# Mutational analysis of a minibinder against a halobacterial cupin

The target was a cupin from Halobacteria, or possibly one domain of it.

Target sequence: MEHISIDNIESTPYDDLHTDRRDLAAPLGTDHLAITHYVLESGERFSGSVHAHMDQEEVFVVLEGEVTFEVVRVDGEHDEQDEQNGLDEHDEYDEQDERDETDGVELTVAEREAIRFAPGEFQSGRNDGDERVVALALGAPRDSDDVRITRIPVLDDRDVSCPDCDHDHLRIGREGEAELICPECGTGVEIAE

Starting minibinder sequence: MYTKAELLALYRRVFRENKGSFDEEVDRIKEKDPGISPLLARAEALFNIYNRLAAAVKRVEEQ

Co-folded model of the target and the binder:
């Protein structure tokens, strides 16, 4: 059993533009859960990209303020199994969705609400409001070994795609690899180009 | 309001000044958080570089 106070955890924002980010998983010694406490001032984000964890589910719990999430669908969605075609739920395309792969759906998640992203769901959360956001981010399993990115909102909504085969997202490269890797054809992509 | 050419020029300037900075940023993150997974350290290094580029864009806009 471990007991902590969030106020006593060192803030480790990964950029000097962040207000506050605290890893709770390490001091709690969790085996299966990633847990991060965030404070976002107006205009701040959880991440600099629209990204997906291919091997981790992720939950955001909003404690103060409200978050705008962009949720994007890219090709090659990774369900654990290909949908048995034909008569899947897809017969009933009442989902008033306009089916535009590059235009994400925006959702507001307000104080005392939560959202879950399944493995392979692309998302980016931001504070578009005037009040600060306080939120918990939870992930399971604790570590993610496959992160994909498809767009960079902070860089003028730049699309991220493979220059060789036009695959519509790239994987974060592992040690010894290029910075980004095409998951379809294996081409290495350097961030500068 | 940036053209593609202007954004590309900002990219090249920032990355030229930070040549090798991705590996250095990964190392800096690992020093700050020794328990971080290797892949997460690389992801966070990318986010830091993206934010640095975005800050450069903001400075141009404030002229």
């Amino acid at each position: 059993m471990e007991h902590i106070s969030i106020d006593n955890i060192e803030s480790t924002p990964y950029d000097d533009l962040h207000t506050d980010r605290r890893d709770l998983a390490a001091p709690l010694g969790t085996d299966h859960l990633a847990i991060t406490h965030y404070v976002l001032e107006s205009g701040e984000r959880f991440s600099g990209s629209v990204h997906a964890h291919m091997d981790q589910e992720e939950v955001f719990v909003v404690l103060e303020g409200e978050v705008t999430f962009e949720v994007v669908r890219v090709d090659g969605e990774h369900d654990e199994q290909d949908e048995q075609n034909g008569l899947d739920e897809h017969d009933e395309y009442d989902e008033q969705d306009e089916r535009d792969e590059t235009d994400g759906v925006e959702l507001t998640v307000a104080e005392r609400e939560a959202i879950r992203f399944a493995p392979g769901e692309f998302q980016s959360g931001r504070n578009d409001g005037d009040e600060r956001v306080v939120a918990l981010a939870l992930g399971a399993p604790r570590d993610s070994d496959d992160v994909r990115i498809t767009r960079i909102p902070v860089l003028d909504d730049r699309d991220v795609s493979c220059p060789d085969c036009d695959h519509d997202h790239l994987r974060i490269g592992r040690e010894g690899e290029a910075e980004l890797i095409c998951p379809e054809c294996g081409t290495g992509v350097e961030i500068a180009e | 309001m940036y053209t593609k050419a202007e954004l590309l020029a900002l990219y090249r300037r920032v990355f030229r000044e930070n040549k090798g900075s991705f590996d250095e940023e990964v190392d800096r993150i690992k020093e700050k958080d020794p328990g971080i997974s290797p892949l997460l350290a690389r992801a966070e290094a990318l986010f830091n570089i993206y934010n640095r580029l975005a800050a450069a864009v903001k400075r141009v806009e404030e002229q």

All structures and all changes in binding were computed, and none was checked by experiment.

Round 1. The mutations Y11Q, F22L and R42Q together caused a large decrease in predicted affinity. In the starting design, which served as the reference, binder Y11 on helix 1 lay against target L155, and F22 on helix 2 against target E179. Binder R42 on helix 3 hydrogen-bonded to the backbone of target G173, E177 and A178 and rested along G173 to E175 of the same loop. The variant could not be placed reliably on the target, so its contacts were unknown. Glutamine is shorter than arginine and uncharged, and may have held the loop poorly, but the three mutations were not separated.

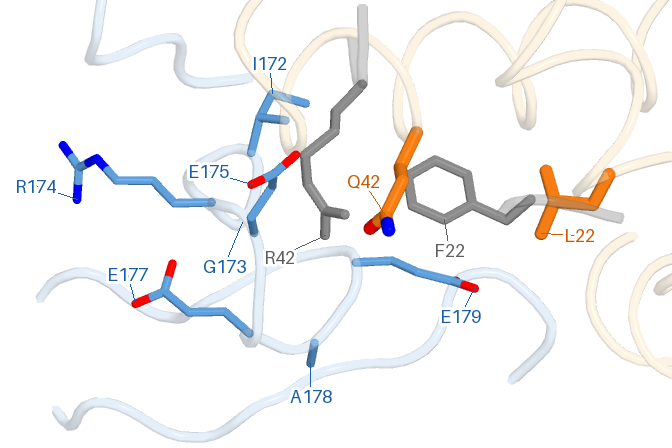
R42Q and F22L are overlaid on the reference pose near target G173 to E175 and E177 to E179, with old side chains in gray, new ones in orange and target residues in blue. In every panel, a dashed line is a polar contact in that particular model; a bond that most other predictions lack is treated as absent in the text.

Round 2. R42E alone scored far below the reference, and the model found no dependable binding mode. Arginine can donate hydrogen bonds to backbone carbonyls, whereas glutamate cannot. The mutation probably removed the bonds to the target loop while bringing a negative charge close to target E175, E177 and E179.

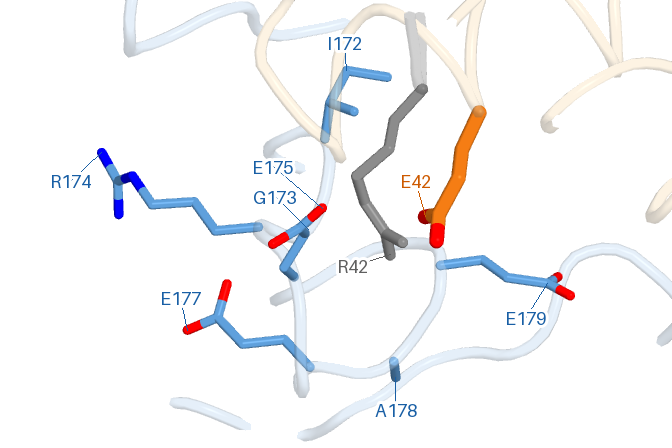
R42E is overlaid on the reference pose beside target G173, E175, E177 and A178.

Round 3. F15M, on helix 1, increased predicted affinity and was carried into a new reference. Binder F15 had rested against target I191 and A192, whereas M15 made no consistent contact. Elsewhere on that helix, L7 gained a contact with target R158 and Y11 with target A192, while K32 on helix 2 lost its contact with target T12. Replacing a rigid ring with a flexible side chain may have let helix 1 settle differently, since the contacts of M15 itself did not explain the gain.

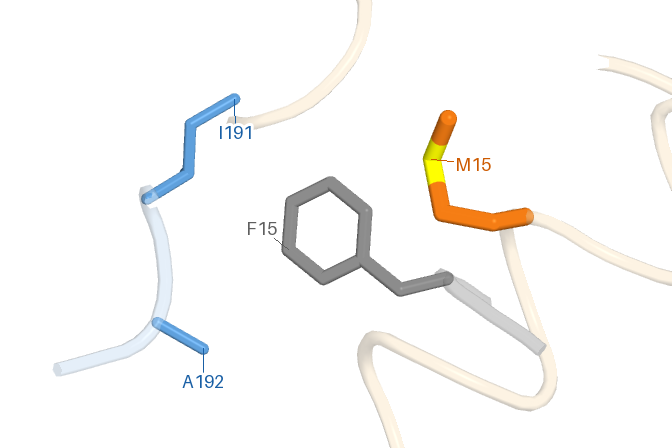
F15M is shown with target I191 and A192.

Round 4. The pair L8A and L46Y was predicted to be very harmful. In the reference, binder L8 only grazed target A192, while L46 on helix 3 sat against target I172 and I191. No reliable complex emerged for the variant. A larger ring with a polar hydroxyl may have fitted badly between these isoleucines, although a cost from shortening L8 could not be excluded.

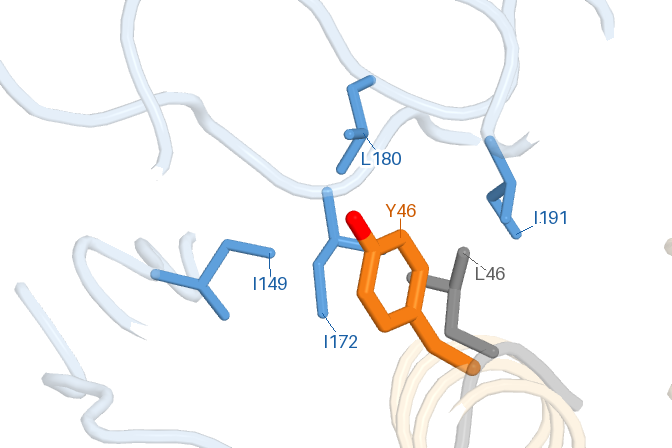
L46Y is shown among target I149, I172, L180 and I191.

Round 5. With Y50F, on helix 3, predicted affinity decreased. Binder Y50 had contacted target I152, L155 and I191. F50 kept I152 and I191 but exchanged L155 for I149. Binder I49 also lost target I191, and binder S37 gained target D143. The ring thus stayed on the hydrophobic patch without its hydroxyl, and these small rearrangements gave no clear reason for the decrease.

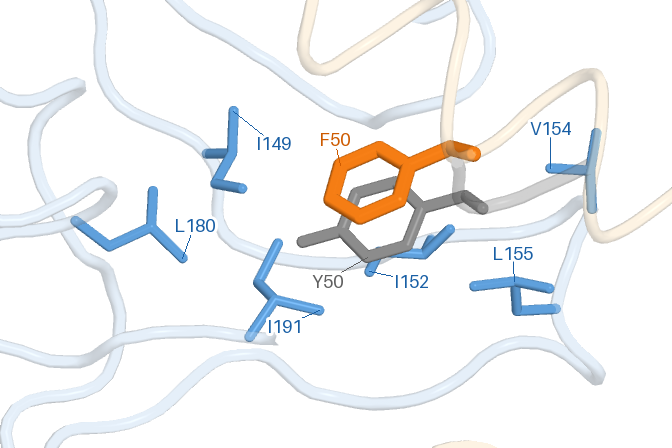
Y50F is shown with target I149, I152, L155 and I191.

Round 6. A variant carrying K32F, S37K and F47H scored far below the reference. Binder K32 on helix 2 and S37 in the following loop had made only marginal contact with target P13 and D143, respectively, while F47 on helix 3 lay against target S47 and G48. The position of the variant on the target was uncertain. The smaller, more polar histidine may have covered this target loop less well than phenylalanine, but no single mutation could be blamed.

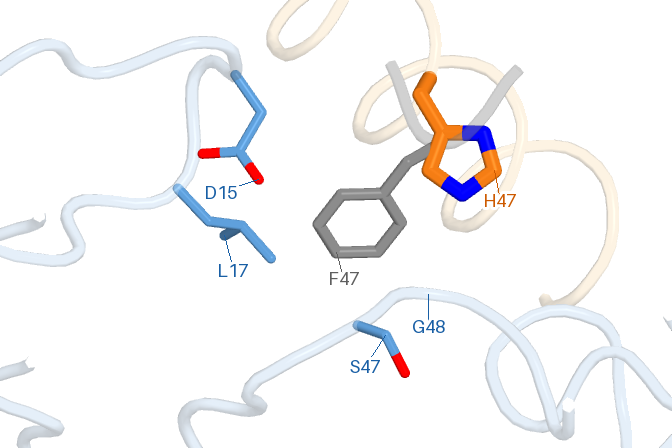
F47H is overlaid on the reference pose near target D15, L17, S47 and G48.

Round 7. Combining K4G, R42T and E44M sharply decreased predicted affinity and left no trustworthy pose. In the reference, binder K4 on helix 1 touched target E193, E44 on helix 3 lay against target Y14, and R42 hydrogen-bonded to the backbone of target G173. Threonine was probably too short to reach that backbone, and glycine tends to destabilize helices, so several causes were plausible.

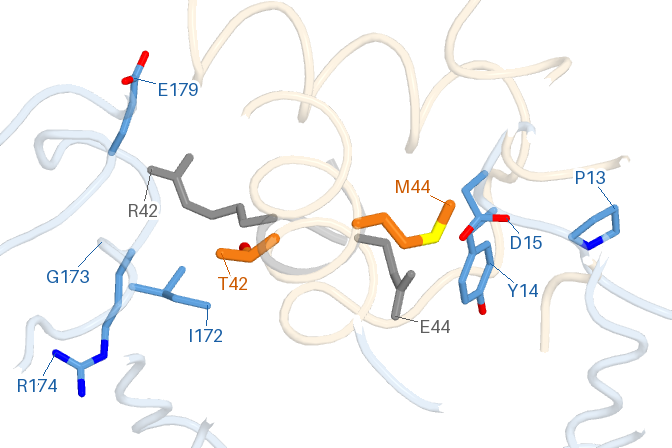
R42T and E44M are overlaid on the reference pose with target Y14, I172, G173 and R174.

Round 8. R42D was much less likely to bind, by the model, which could not settle on a placement for it. Like glutamate, aspartate has no side-chain donor to replace the bond from R42 to target G173. It is also much shorter than arginine and was probably repelled by the acidic target loop.

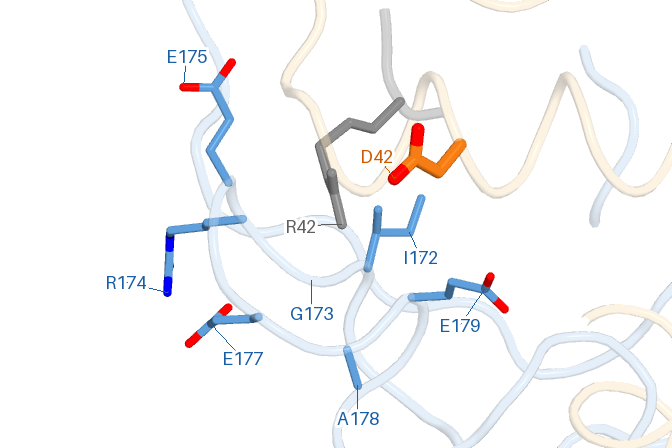
R42D is overlaid on the reference pose beside target G173, R174, E175 and E177.

Round 9. R42F also produced a large drop in predicted affinity, with no well-defined complex. Phenylalanine offered bulk that might have lain along target G173 to E175, but neither a charge nor a hydrogen-bond donor. The result suggested that repulsion was not the whole explanation for the acidic substitutions, and that the site needed the polar, positively charged tip of arginine.

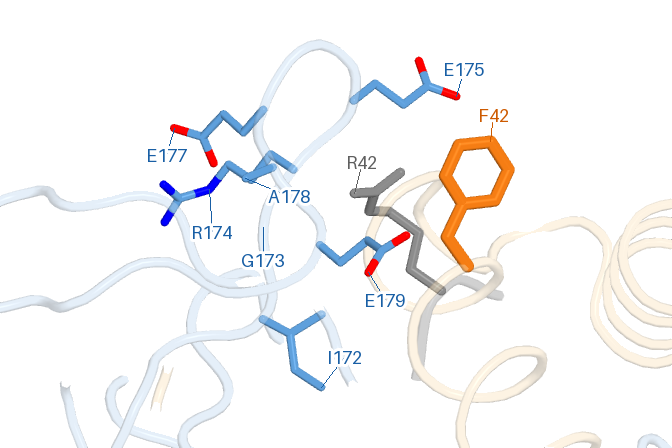
R42F is overlaid on the reference pose next to target I172 to E175.

Round 10. R42H, E44D and L53F were jointly predicted to be very harmful. All lay on helix 3, where R42 had held the target G173 loop, E44 had contacted target Y14, and L53 had contacted target L155. The new contacts could not be assigned with confidence. Histidine lacks the reach of arginine and is mostly neutral, which fitted the earlier results at position 42, although the other mutations may have contributed.

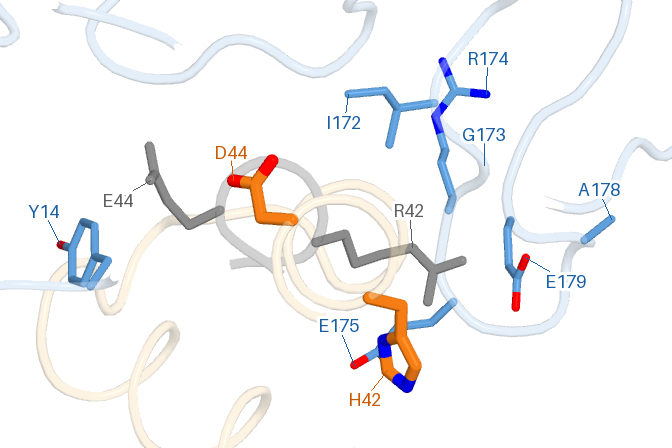
R42H and E44D are overlaid on the reference pose with target Y14, G173, R174 and E175.

Round 11. The combination of Y11R, L39I and L40V scored above the reference and replaced it, with F15M retained. Binder Y11 had lain against target I191 and A192, whereas R11 formed a salt bridge with target D156. On helix 3, I39 kept the contacts of leucine with target D145, V147, I172 and R174 but lost D146. V40 rested on target S144, whereas L40 had only brushed target R21. Elsewhere, binder K19 gained salt bridges with target E179 and E190, and M15 reached target A192. Binder L7 lost target R158, and L46 lost target I172 and I191. Better charge pairing between helix 1 and the acidic target surface was a plausible source of the gain, but none of these mutations was tested alone.

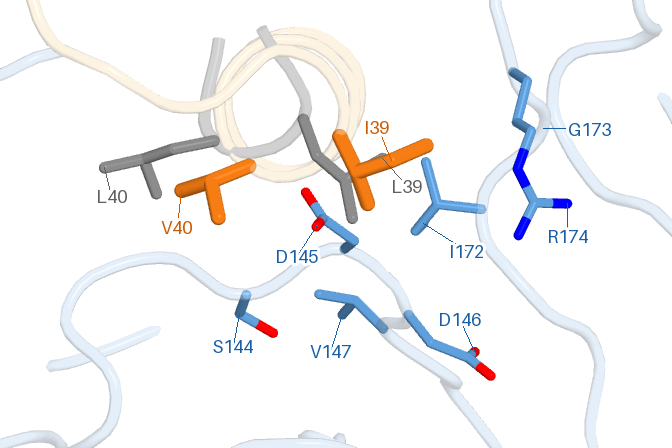
L39I and L40V are shown with target S144 to V147, I172 and R174.

Round 12. R42K decreased predicted affinity. Like R42 in this reference, K42 hydrogen-bonded to the backbone of target G173 and R174, but it leaned on target I172 instead of lying along those loop residues. A long, positively charged donor therefore seemed sufficient to preserve the pose. The flat guanidinium group of arginine may have fitted the loop better than the compact amine of lysine.

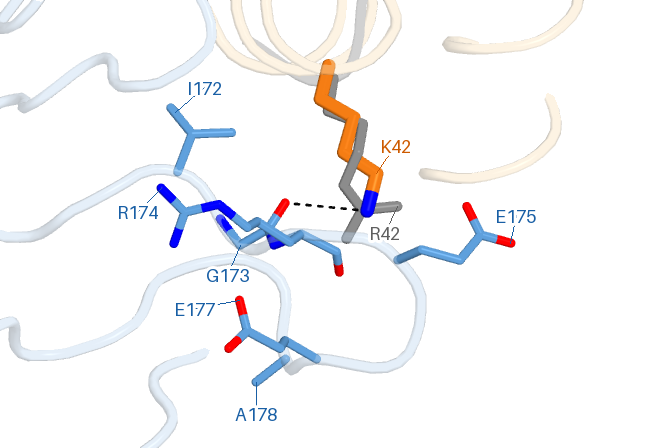
R42K is shown beside target I172, G173 and R174.

Round 13. When K19D accompanied R42K, the design scored far below the reference. K42 made the same contacts as in round 12. Binder K19 on helix 1 had formed salt bridges with target E179 and E190 and touched target A192, whereas D19 had no lasting contact. Binder R11 also lost its bridge to target D156, and L46 lost target E179 and L180. New contacts from binder L46 and I49 to target I191, and a bridge from binder R52 to target D15, did not compensate. Comparison with R42K alone pointed to K19D as the added cost, probably because it reversed a charge facing acidic residues.

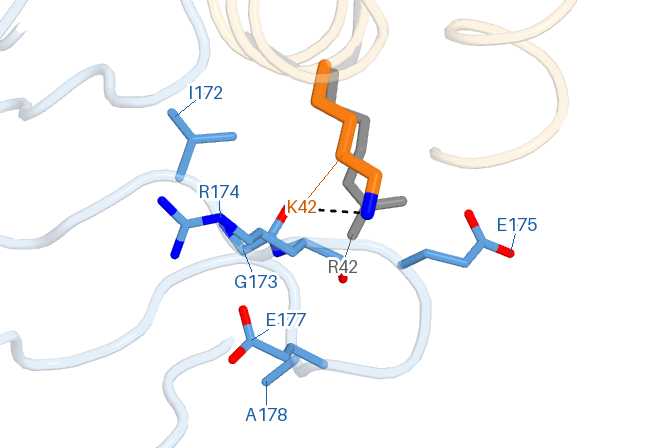
R42K, from the variant that also carried K19D, is shown with target I172 to E175.

Round 14. L46M was predicted to be harmful. Binder L46 contacted target E179 and L180, and M46 kept both while also reaching target I172 and I191. The contacts therefore did not explain the decrease. One possibility was that holding a flexible methionine in place cost more than the added packing returned.

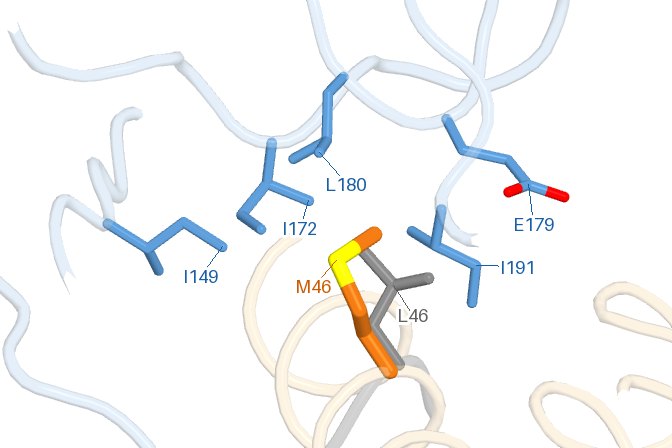
L46M is shown among target I172, E179, L180 and I191.

Round 15. L8E together with Y50F increased predicted affinity, and both mutations were kept. Position 8 on helix 1 made no persistent target contact as either leucine or glutamate. F50 retained the contacts of Y50 with target I149, I152, L155 and I191 and added target S49. Binder K19 gained target I191, and A43 gained target V147. Unlike in round 5, the phenylalanine kept L155, so its effect may have depended on the mutations adopted in between. Alternatively, E8 may have helped indirectly, for example by pairing with binder R11 a helical turn away. The two contributions were not separated.

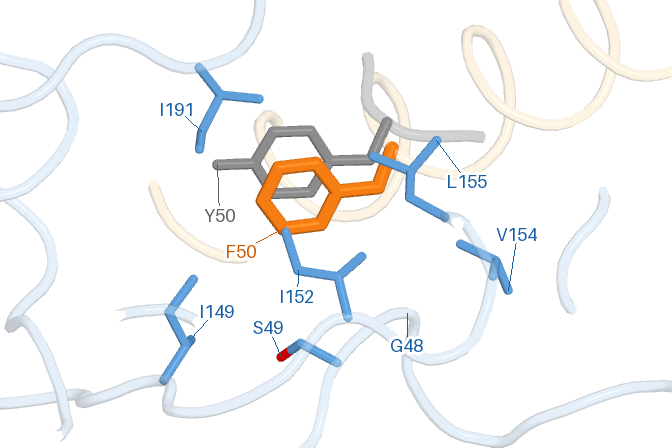
Y50F is shown with target S49, I149, I152, L155 and I191.

The best design was that of round 15, which carried L8E, Y11R, F15M, L39I, L40V and Y50F. Its predicted affinity was far above that of the starting design, and its interface was modelled with confidence.

Final sequence: MYTKAELEALRRRVMRENKGSFDEEVDRIKEKDPGISPIVARAEALFNIFNRLAAAVKRVEEQ

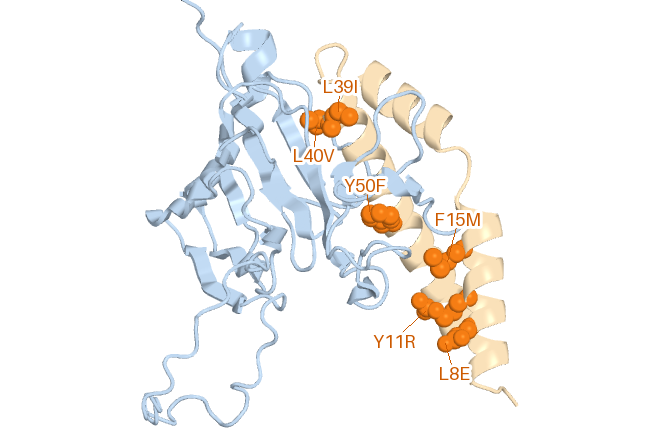
The final complex is shown with the target in pale blue, the binder in pale orange and the side chains that differ from the start as orange spheres.

Overall, the predictions favored a binder whose helix 3 carried most of the interface. The clearest preference was for arginine at position 42, hydrogen-bonded to the target backbone at G173 and R174. Around it, they favored nonpolar side chains: an aromatic ring at 50 against target I149, I152, L155 and I191, leucine at 46 against target E179 and L180, and branched aliphatic residues at 39 and 40 near target S144 to V147. Binder F47 covered target S47 to S49, and binder I29, D33, E44 and N48 surrounded target Y14, although these positions were not tested individually. On helix 1, the favored pattern was positive charge at 11 and 19, facing target D156, E179 and E190, with methionine rather than phenylalanine at 15.

The predictions argued against an acidic residue at 19, against methionine and possibly tyrosine at 46, and against every replacement tried at 42, where lysine was the least costly. They favored matching charge and side-chain shape to each site, since additional contacts alone did not ensure higher predicted affinity.